# Editing a nanobody against a fungal TAZ-type domain

The target is a TAZ-type domain-containing protein from Agaricomycetes, a class of fungi, and the sequence may represent just one domain of it.

Target sequence: MCQRMADGTRWLKCMHFQRHMITAIVDCNSRRCTRSLRHPRECRQPTCLQNFGDEIQRDIDKVDEYCFACRAAQARAARDAAASSS

The binder is a nanobody (VHH) of 125 residues.

Starting design: DVQLVESGGGLVQPGGSLRLSCAASGRTFSDYAMGWFRQAPGKEREFVVAILWGGNPLDAVSLEGRFTISRDNAKNTVYLQINSLRPEDTAVYYCASLRLRPILYLNAPDNYDYWGQGTLVTVSS

The target site comprises strand residues M5, T23 to V26 and I56 to D59, together with loop residues D27, N29, R35, L37, R38 and I60. Both chains are numbered sequentially, so nanobody positions follow no antibody numbering scheme.

All structures and binding effects here are computed from modelled interfaces, and none is measured. Each step edits the current lead, the best design so far, and is compared with it.

## Step 1: L106I

Binder L106 lies in CDR3, the third binding loop. The starting design has no reliable modelled pose, so the leucine's contacts are unknown. L106I is worth a look, because it improves predicted binding, and it becomes the current lead.

I106 rests against target V26 and forms a backbone-to-backbone hydrogen bond with target I25. Isoleucine branches close to the backbone and favors an extended chain, which may help CDR3 line up with the target strand.

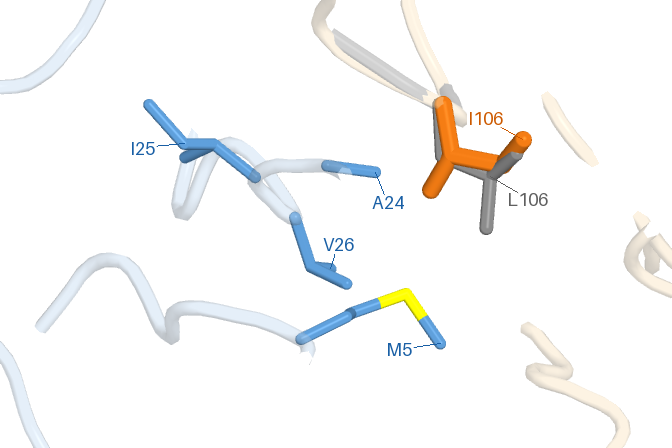
L106I near target M5, A24, I25 and V26, with the old side chain gray, the new one orange and target residues blue. The close-ups each come from a single predicted structure, whose polar contacts are dashed; the discussion ignores those that don't recur across predictions.

## Step 2: L52F + Y105V + A108L

In CDR2, binder L52 contacts target M5 and R58. In CDR3, Y105 lies against target I25, D27 and L37 and hydrogen-bonds to the backbone of R35, while A108 grazes L37. The L52F + Y105V + A108L form is predicted to grip the target far less tightly and is dropped.

No dependable pose remains. Valine lacks tyrosine's ring and hydroxyl, and the other edits add bulk, but their effects cannot be separated.

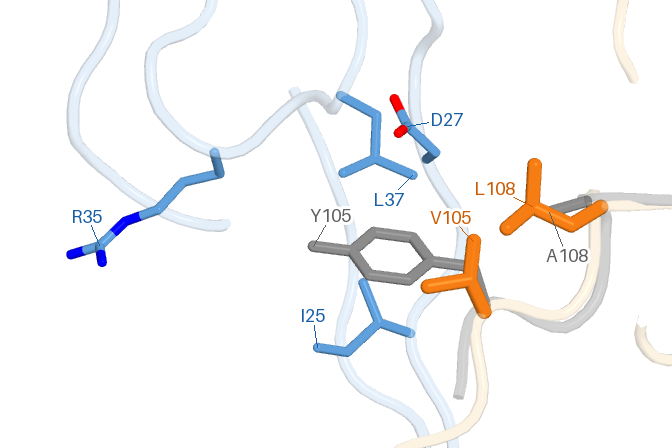
Y105V and A108L with target I25, D27, R35 and L37.

## Step 3: Y105H

Let's talk about Y105H, which puts a smaller ring in place of the binder tyrosine touching target I25, D27, R35 and L37. It leaves predicted binding about the same, and the current lead keeps tyrosine.

H105 preserves those contacts, including the hydrogen bond to the R35 backbone. Both side chains are flat rings that can donate a hydrogen bond, which probably explains the tolerance.

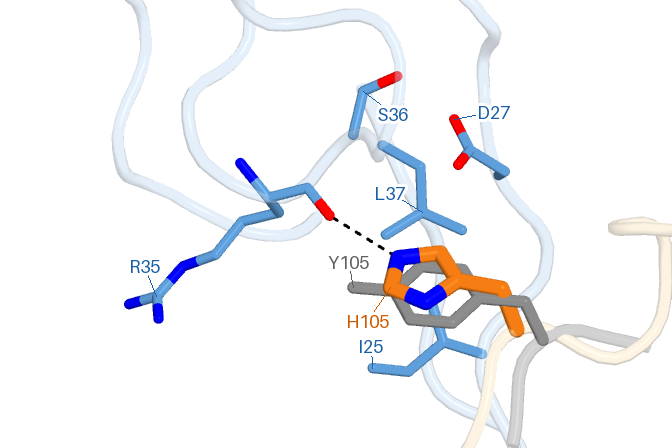
Y105H with target I25, D27, R35, S36 and L37.

## Step 4: Y105L

Here leucine replaces the binder tyrosine that lies against target I25, D27 and L37 and bonds to R35. Y105L deserves a look, because it severely impairs predicted binding, and it is discarded.

The model no longer settles on a pose. Leucine is neither flat nor able to form side-chain hydrogen bonds, so hydrophobic bulk alone seems insufficient here.

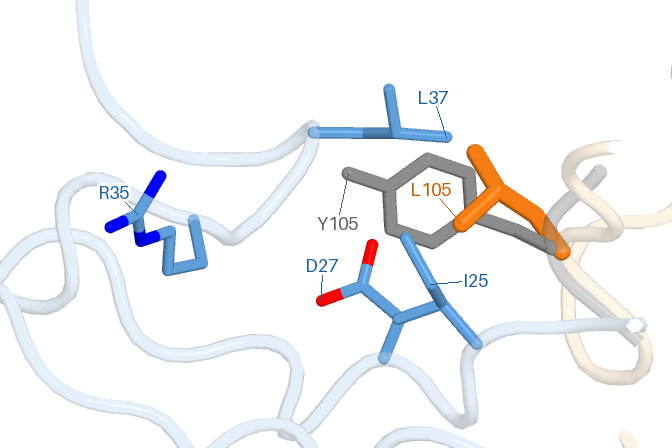
Y105L laid onto the earlier design's pose, with target I25, D27, R35 and L37.

## Step 5: G55W + D59G

Both edits fall in CDR2, where binder G55 has no consistent target contact and D59 leans on target R58. The G55W + D59G form is expected to grip about as tightly as the current lead, and is not carried forward.

W55 spreads across target M5, A6, D7, T23 and R58, while G59 loses touch with the target. A gain may offset a loss, or neither may matter much. Added contacts do not guarantee a better prediction.

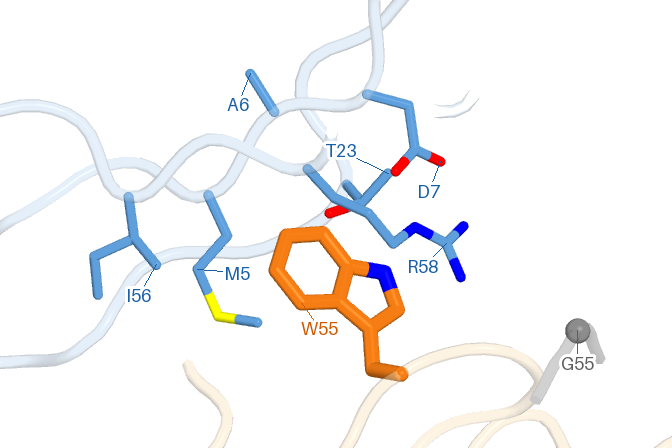
G55W with target M5, A6, D7, T23, I56 and R58, the old binder laid onto the new pose.

## Step 6: A108N

Let's turn to A108N, at the binder alanine that only brushes target L37. It hurts predicted binding, so alanine stays.

The pose becomes uncertain, which so light a contact does not readily explain. A larger, polar side chain may sit poorly beside L37 or alter the loop's shape.

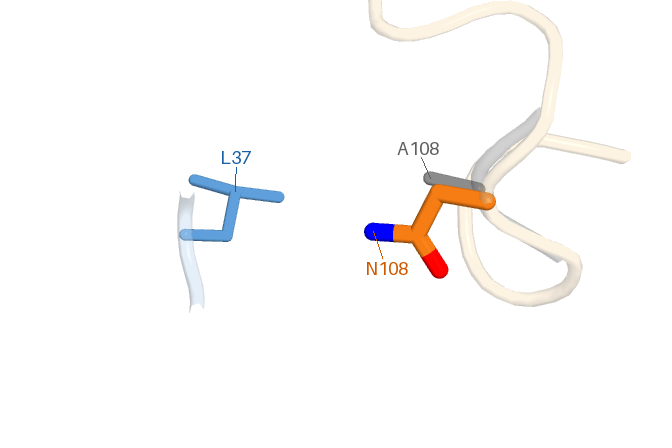
A108N beside target L37.

## Step 7: Y105R

Arginine now replaces the binder ring that touches target I25, D27 and L37 and bonds to R35. Y105R merits attention, because it sharply weakens predicted binding, and it is set aside.

No trustworthy pose emerges. Arginine can donate hydrogen bonds and might in principle pair with D27, but its long, flexible chain apparently cannot stand in for a compact ring.

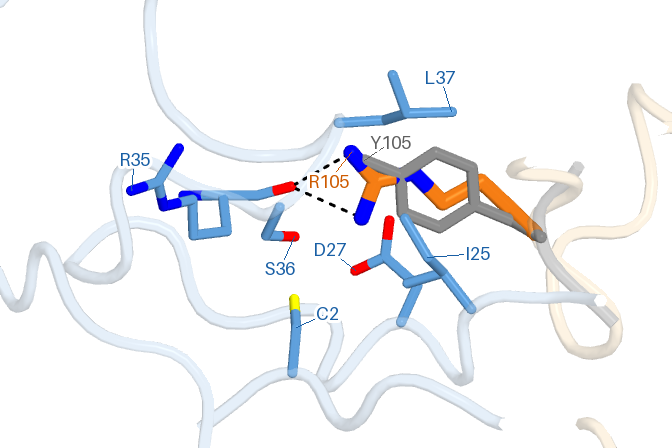
Y105R with target C2, I25, D27, R35, S36 and L37.

## Step 8: D31I + G54Q

Neither binder D31, in CDR1, nor G54, in CDR2, keeps regular contact with the target. The D31I + G54Q form grips more tightly in the prediction and becomes the current lead.

I31 still makes no lasting contact, and Q54 just reaches target R58. Binder Y32, however, gains a hydrogen bond to the backbone of target T23. The benefit may come from repositioned loops, and neither edit can be credited alone.

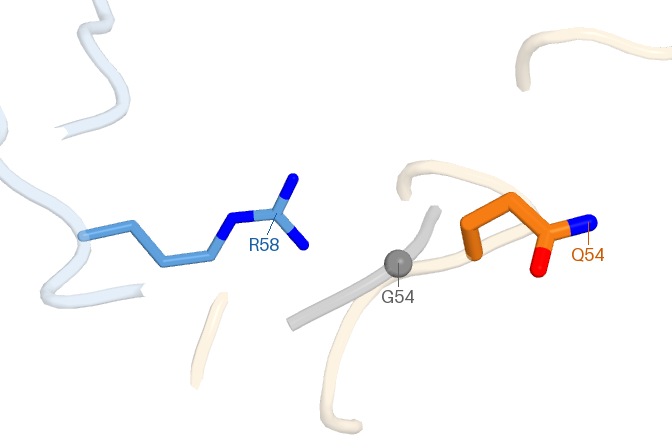
G54Q beside target R58.

## Step 9: G55P + Y105K

Consider G55P + Y105K. Binder G55 now skims target R58, and Y105 retains its contacts with I25, D27, R35 and L37. The pair badly hurts predicted binding and is not kept.

The model cannot place this variant reliably. Lysine removes the ring at 105, a plausible cause given steps 4 and 7, though proline may also strain CDR2.

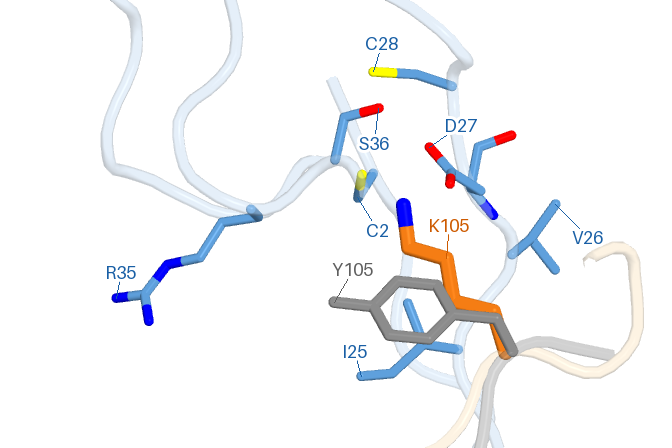
Y105K laid onto the earlier design's pose, with target C2, I25, V26, D27, C28, R35 and S36.

## Step 10: N107H

Binder N107, in CDR3, sits against target V26 and D27 and hydrogen-bonds to the D27 backbone. N107H is worth examining, because it greatly impairs predicted binding, and asparagine stays.

The pose is no longer well defined. Histidine can form hydrogen bonds too, but its ring may be too large or misaligned for a spot that suits a small amide.

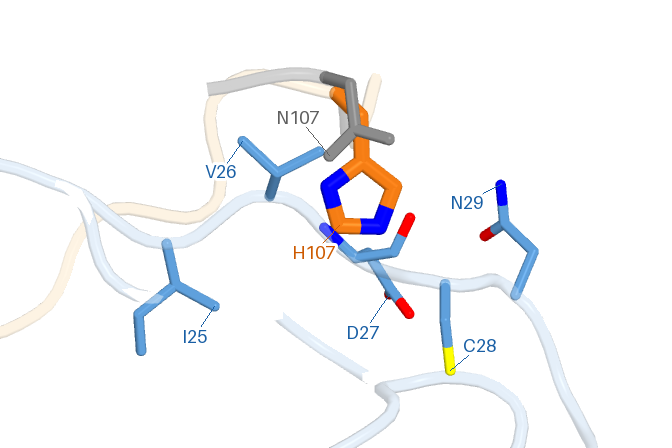
N107H laid onto the earlier design's pose, with target I25, V26, D27, C28 and N29.

## Step 11: L104R + Y105R + N111S

Binder L104 contacts target A24 and pairs its backbone with I25. Y105 touches I25, D27, R35 and L37, while N111 has no persistent contact. The L104R + Y105R + N111S form has a much weaker predicted grip and is dropped.

Its placement is unresolved. Y105R already had that effect alone in step 7, so this says little about the other two edits.

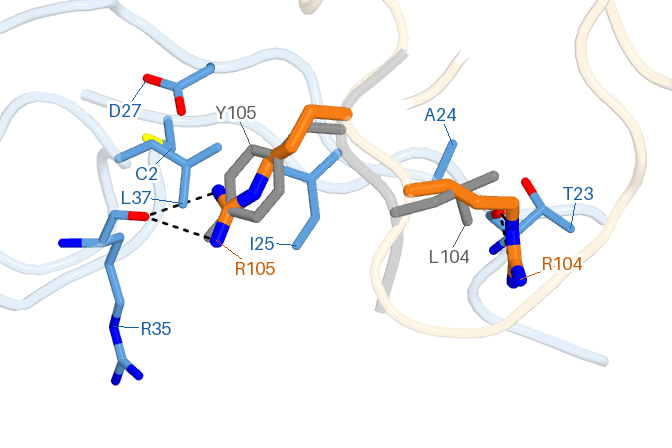
L104R and Y105R with target C2, T23, A24, I25, D27, R35 and L37.

## Step 12: N107I

Let's talk about N107I, which puts a nonpolar side chain where the binder asparagine meets target V26 and bonds to the D27 backbone. It hurts predicted binding heavily and is not adopted.

No convincing pose is found. Isoleucine might seem suited to V26, but its side chain cannot hydrogen-bond. Together with N107H, this suggests that the site needs asparagine's particular size and polarity.

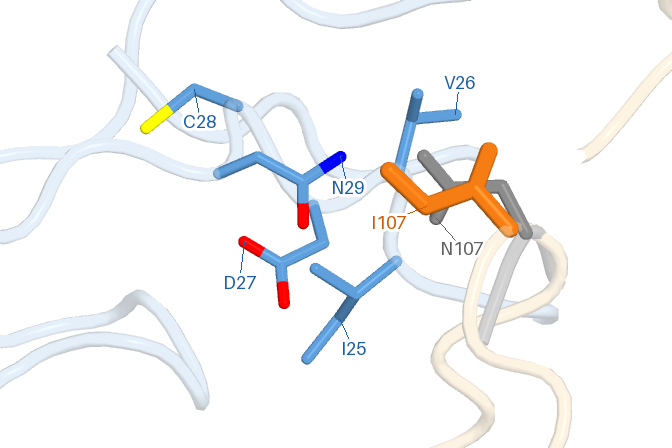
N107I laid onto the earlier design's pose, with target I25, V26, D27, C28 and N29.

## Step 13: D59Q + I103V + D110Q

In the current lead, binder D59 lies against target R58 and forms a salt bridge with it. In CDR3, I103 lightly touches target I25, and D110 has no stable contact. D59Q + I103V + D110Q is worth a look, because it improves predicted binding, and all three edits carry forward.

Q59 gives up the salt bridge but contacts both target M5 and R58. V103 still grazes I25, and Q110 brushes L37. Elsewhere in the binder, L52 gains contact with M5, and Q54 and P57 gain backbone hydrogen bonds to R58. CDR2 appears to seat better, though this step cannot show which edit is responsible.

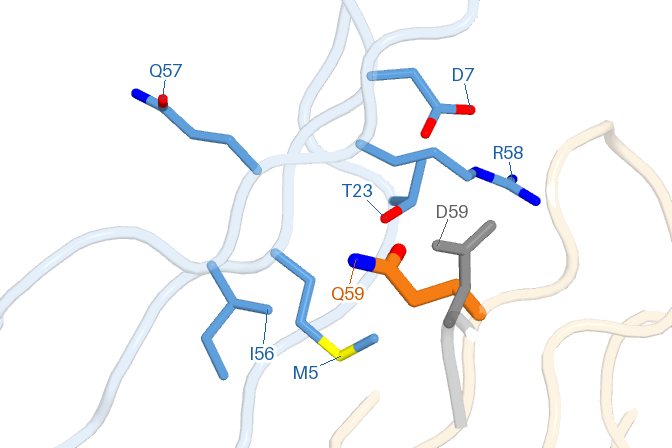
D59Q with target M5, D7, T23, I56, Q57 and R58.

## Step 14: Y32M + P57Y + Y105N

Binder Y32 bonds to the target T23 backbone, P57 touches R58 and bonds to it through its own backbone, and Y105 meets I25, D27, R35 and L37. The Y32M + P57Y + Y105N form is modelled as gripping far less tightly and is discarded.

No credible pose survives. Each edit disturbs a hydrogen-bonding residue, so the blame cannot be assigned, although losing the ring at 105 fits the earlier pattern.

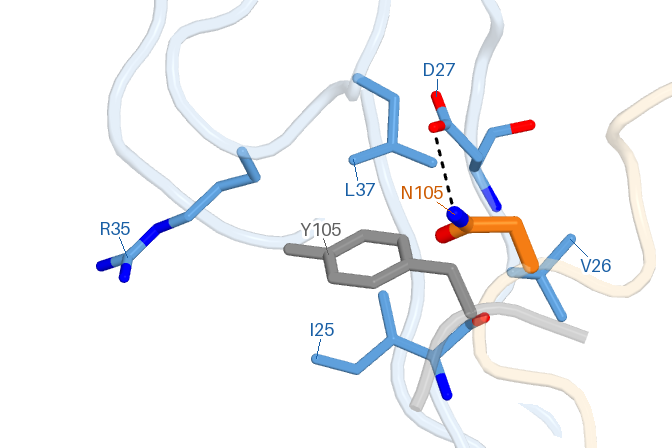
Y105N with target I25, V26, D27, R35 and L37.

## Step 15: L98A

Now take L98A, which trims a binder residue at the base of CDR3 with no sustained target contact. It helps predicted binding and joins the current lead.

A98 also stays off the target, but binder G55 gains a backbone hydrogen bond to target R58, and V103 settles more fully against I25. The effect seems indirect: a smaller side chain may give the loops room to adjust.

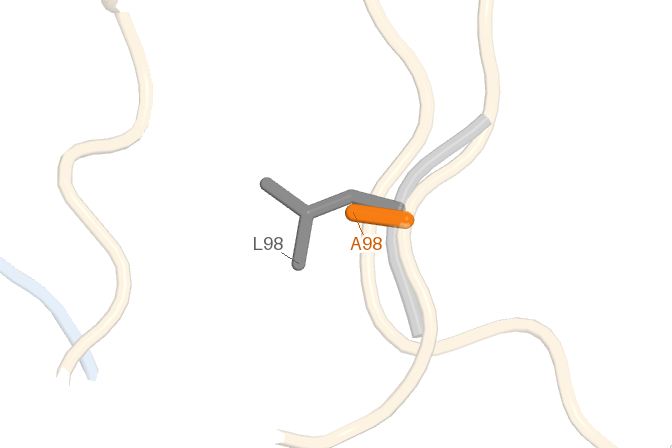
L98A, with no target residue close enough to be drawn.

## Step 16: Q59D

This edit restores the original aspartate where binder Q59 contacts target M5 and R58. Q59D repays a look, because it impairs predicted binding, and glutamine stays.

D59 regains the salt bridge with R58 but loses M5. Binder L52 also loses M5, and the backbone bonds from Q54 and G55 to R58 disappear. This isolates one edit from step 13 and suggests that the longer, neutral glutamine supports a CDR2 arrangement worth more than the charge pair.

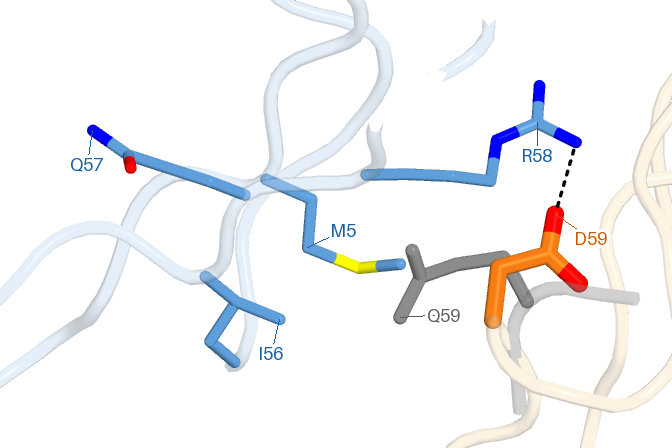
Q59D with target M5, I56, Q57 and R58.

## Step 17: N56P + V103G + A108G

Binder N56 lightly touches target R58, D59 and I60, V103 rests on I25, and A108 grazes L37. The N56P + V103G + A108G form is predicted to grip less tightly and is not kept.

P56 contacts target I60 and makes a backbone hydrogen bond to R58, while G103 only skims I25 and G108 drifts out of contact. Binder L100 and P102 now touch target T23 and I22 respectively, and R101 pairs its backbone with T23. However, binder Y32 and L52 lose T23, and G55 loses its bond to R58. The glycines may loosen CDR3, but no edit is isolated.

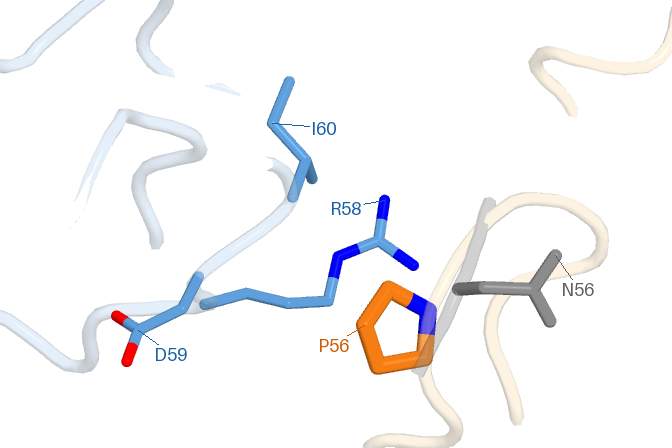
N56P with target R58, D59 and I60.

## The resulting design

The best design overall comes from step 15 and carries D31I + G54Q + D59Q + L98A + I103V + L106I + D110Q. Its predicted binding is far better than the start's, and its interface is modelled with confidence.

Final sequence: DVQLVESGGGLVQPGGSLRLSCAASGRTFSIYAMGWFRQAPGKEREFVVAILWQGNPLQAVSLEGRFTISRDNAKNTVYLQINSLRPEDTAVYYCASARLRPVLYINAPQNYDYWGQGTLVTVSS

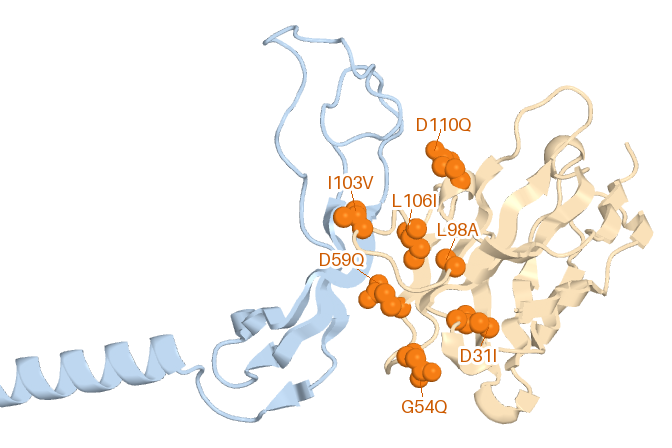
The whole final complex, with the target pale blue, the binder pale orange and side chains that differ from the start as orange spheres.

## What this target wants from a binder

The predictions favor an extended CDR3 running along target A24 to D27. Binder L104 and I106 pair their backbones with I25, while hydrophobic side chains at 103, 104 and 106 cover I25, A24, V26 and M5. Position 105 favors a flat ring that can bond to the R35 backbone, either tyrosine or histidine. Position 107 favors asparagine, bonding to the D27 backbone, and 108 is best left as alanine among the options tried.

A second patch centers on target M5 and R58. Binder Q54, G55 and P57 bond to R58 through their backbones, L52 covers M5 and T23, and neutral Q59 touches both M5 and R58. Around these patches, binder Y32 bonds to T23, Q110 meets L37, and framework residues contribute as well: V61 touches M5 and V26, and E44 forms a salt bridge with R38. Away from the interface, alanine is favored over leucine at 98.

The predictions argue against aliphatic or positively charged side chains at 105, histidine or isoleucine at 107, asparagine at 108, and aspartate at 59, where a salt bridge comes with the loss of neighboring contacts.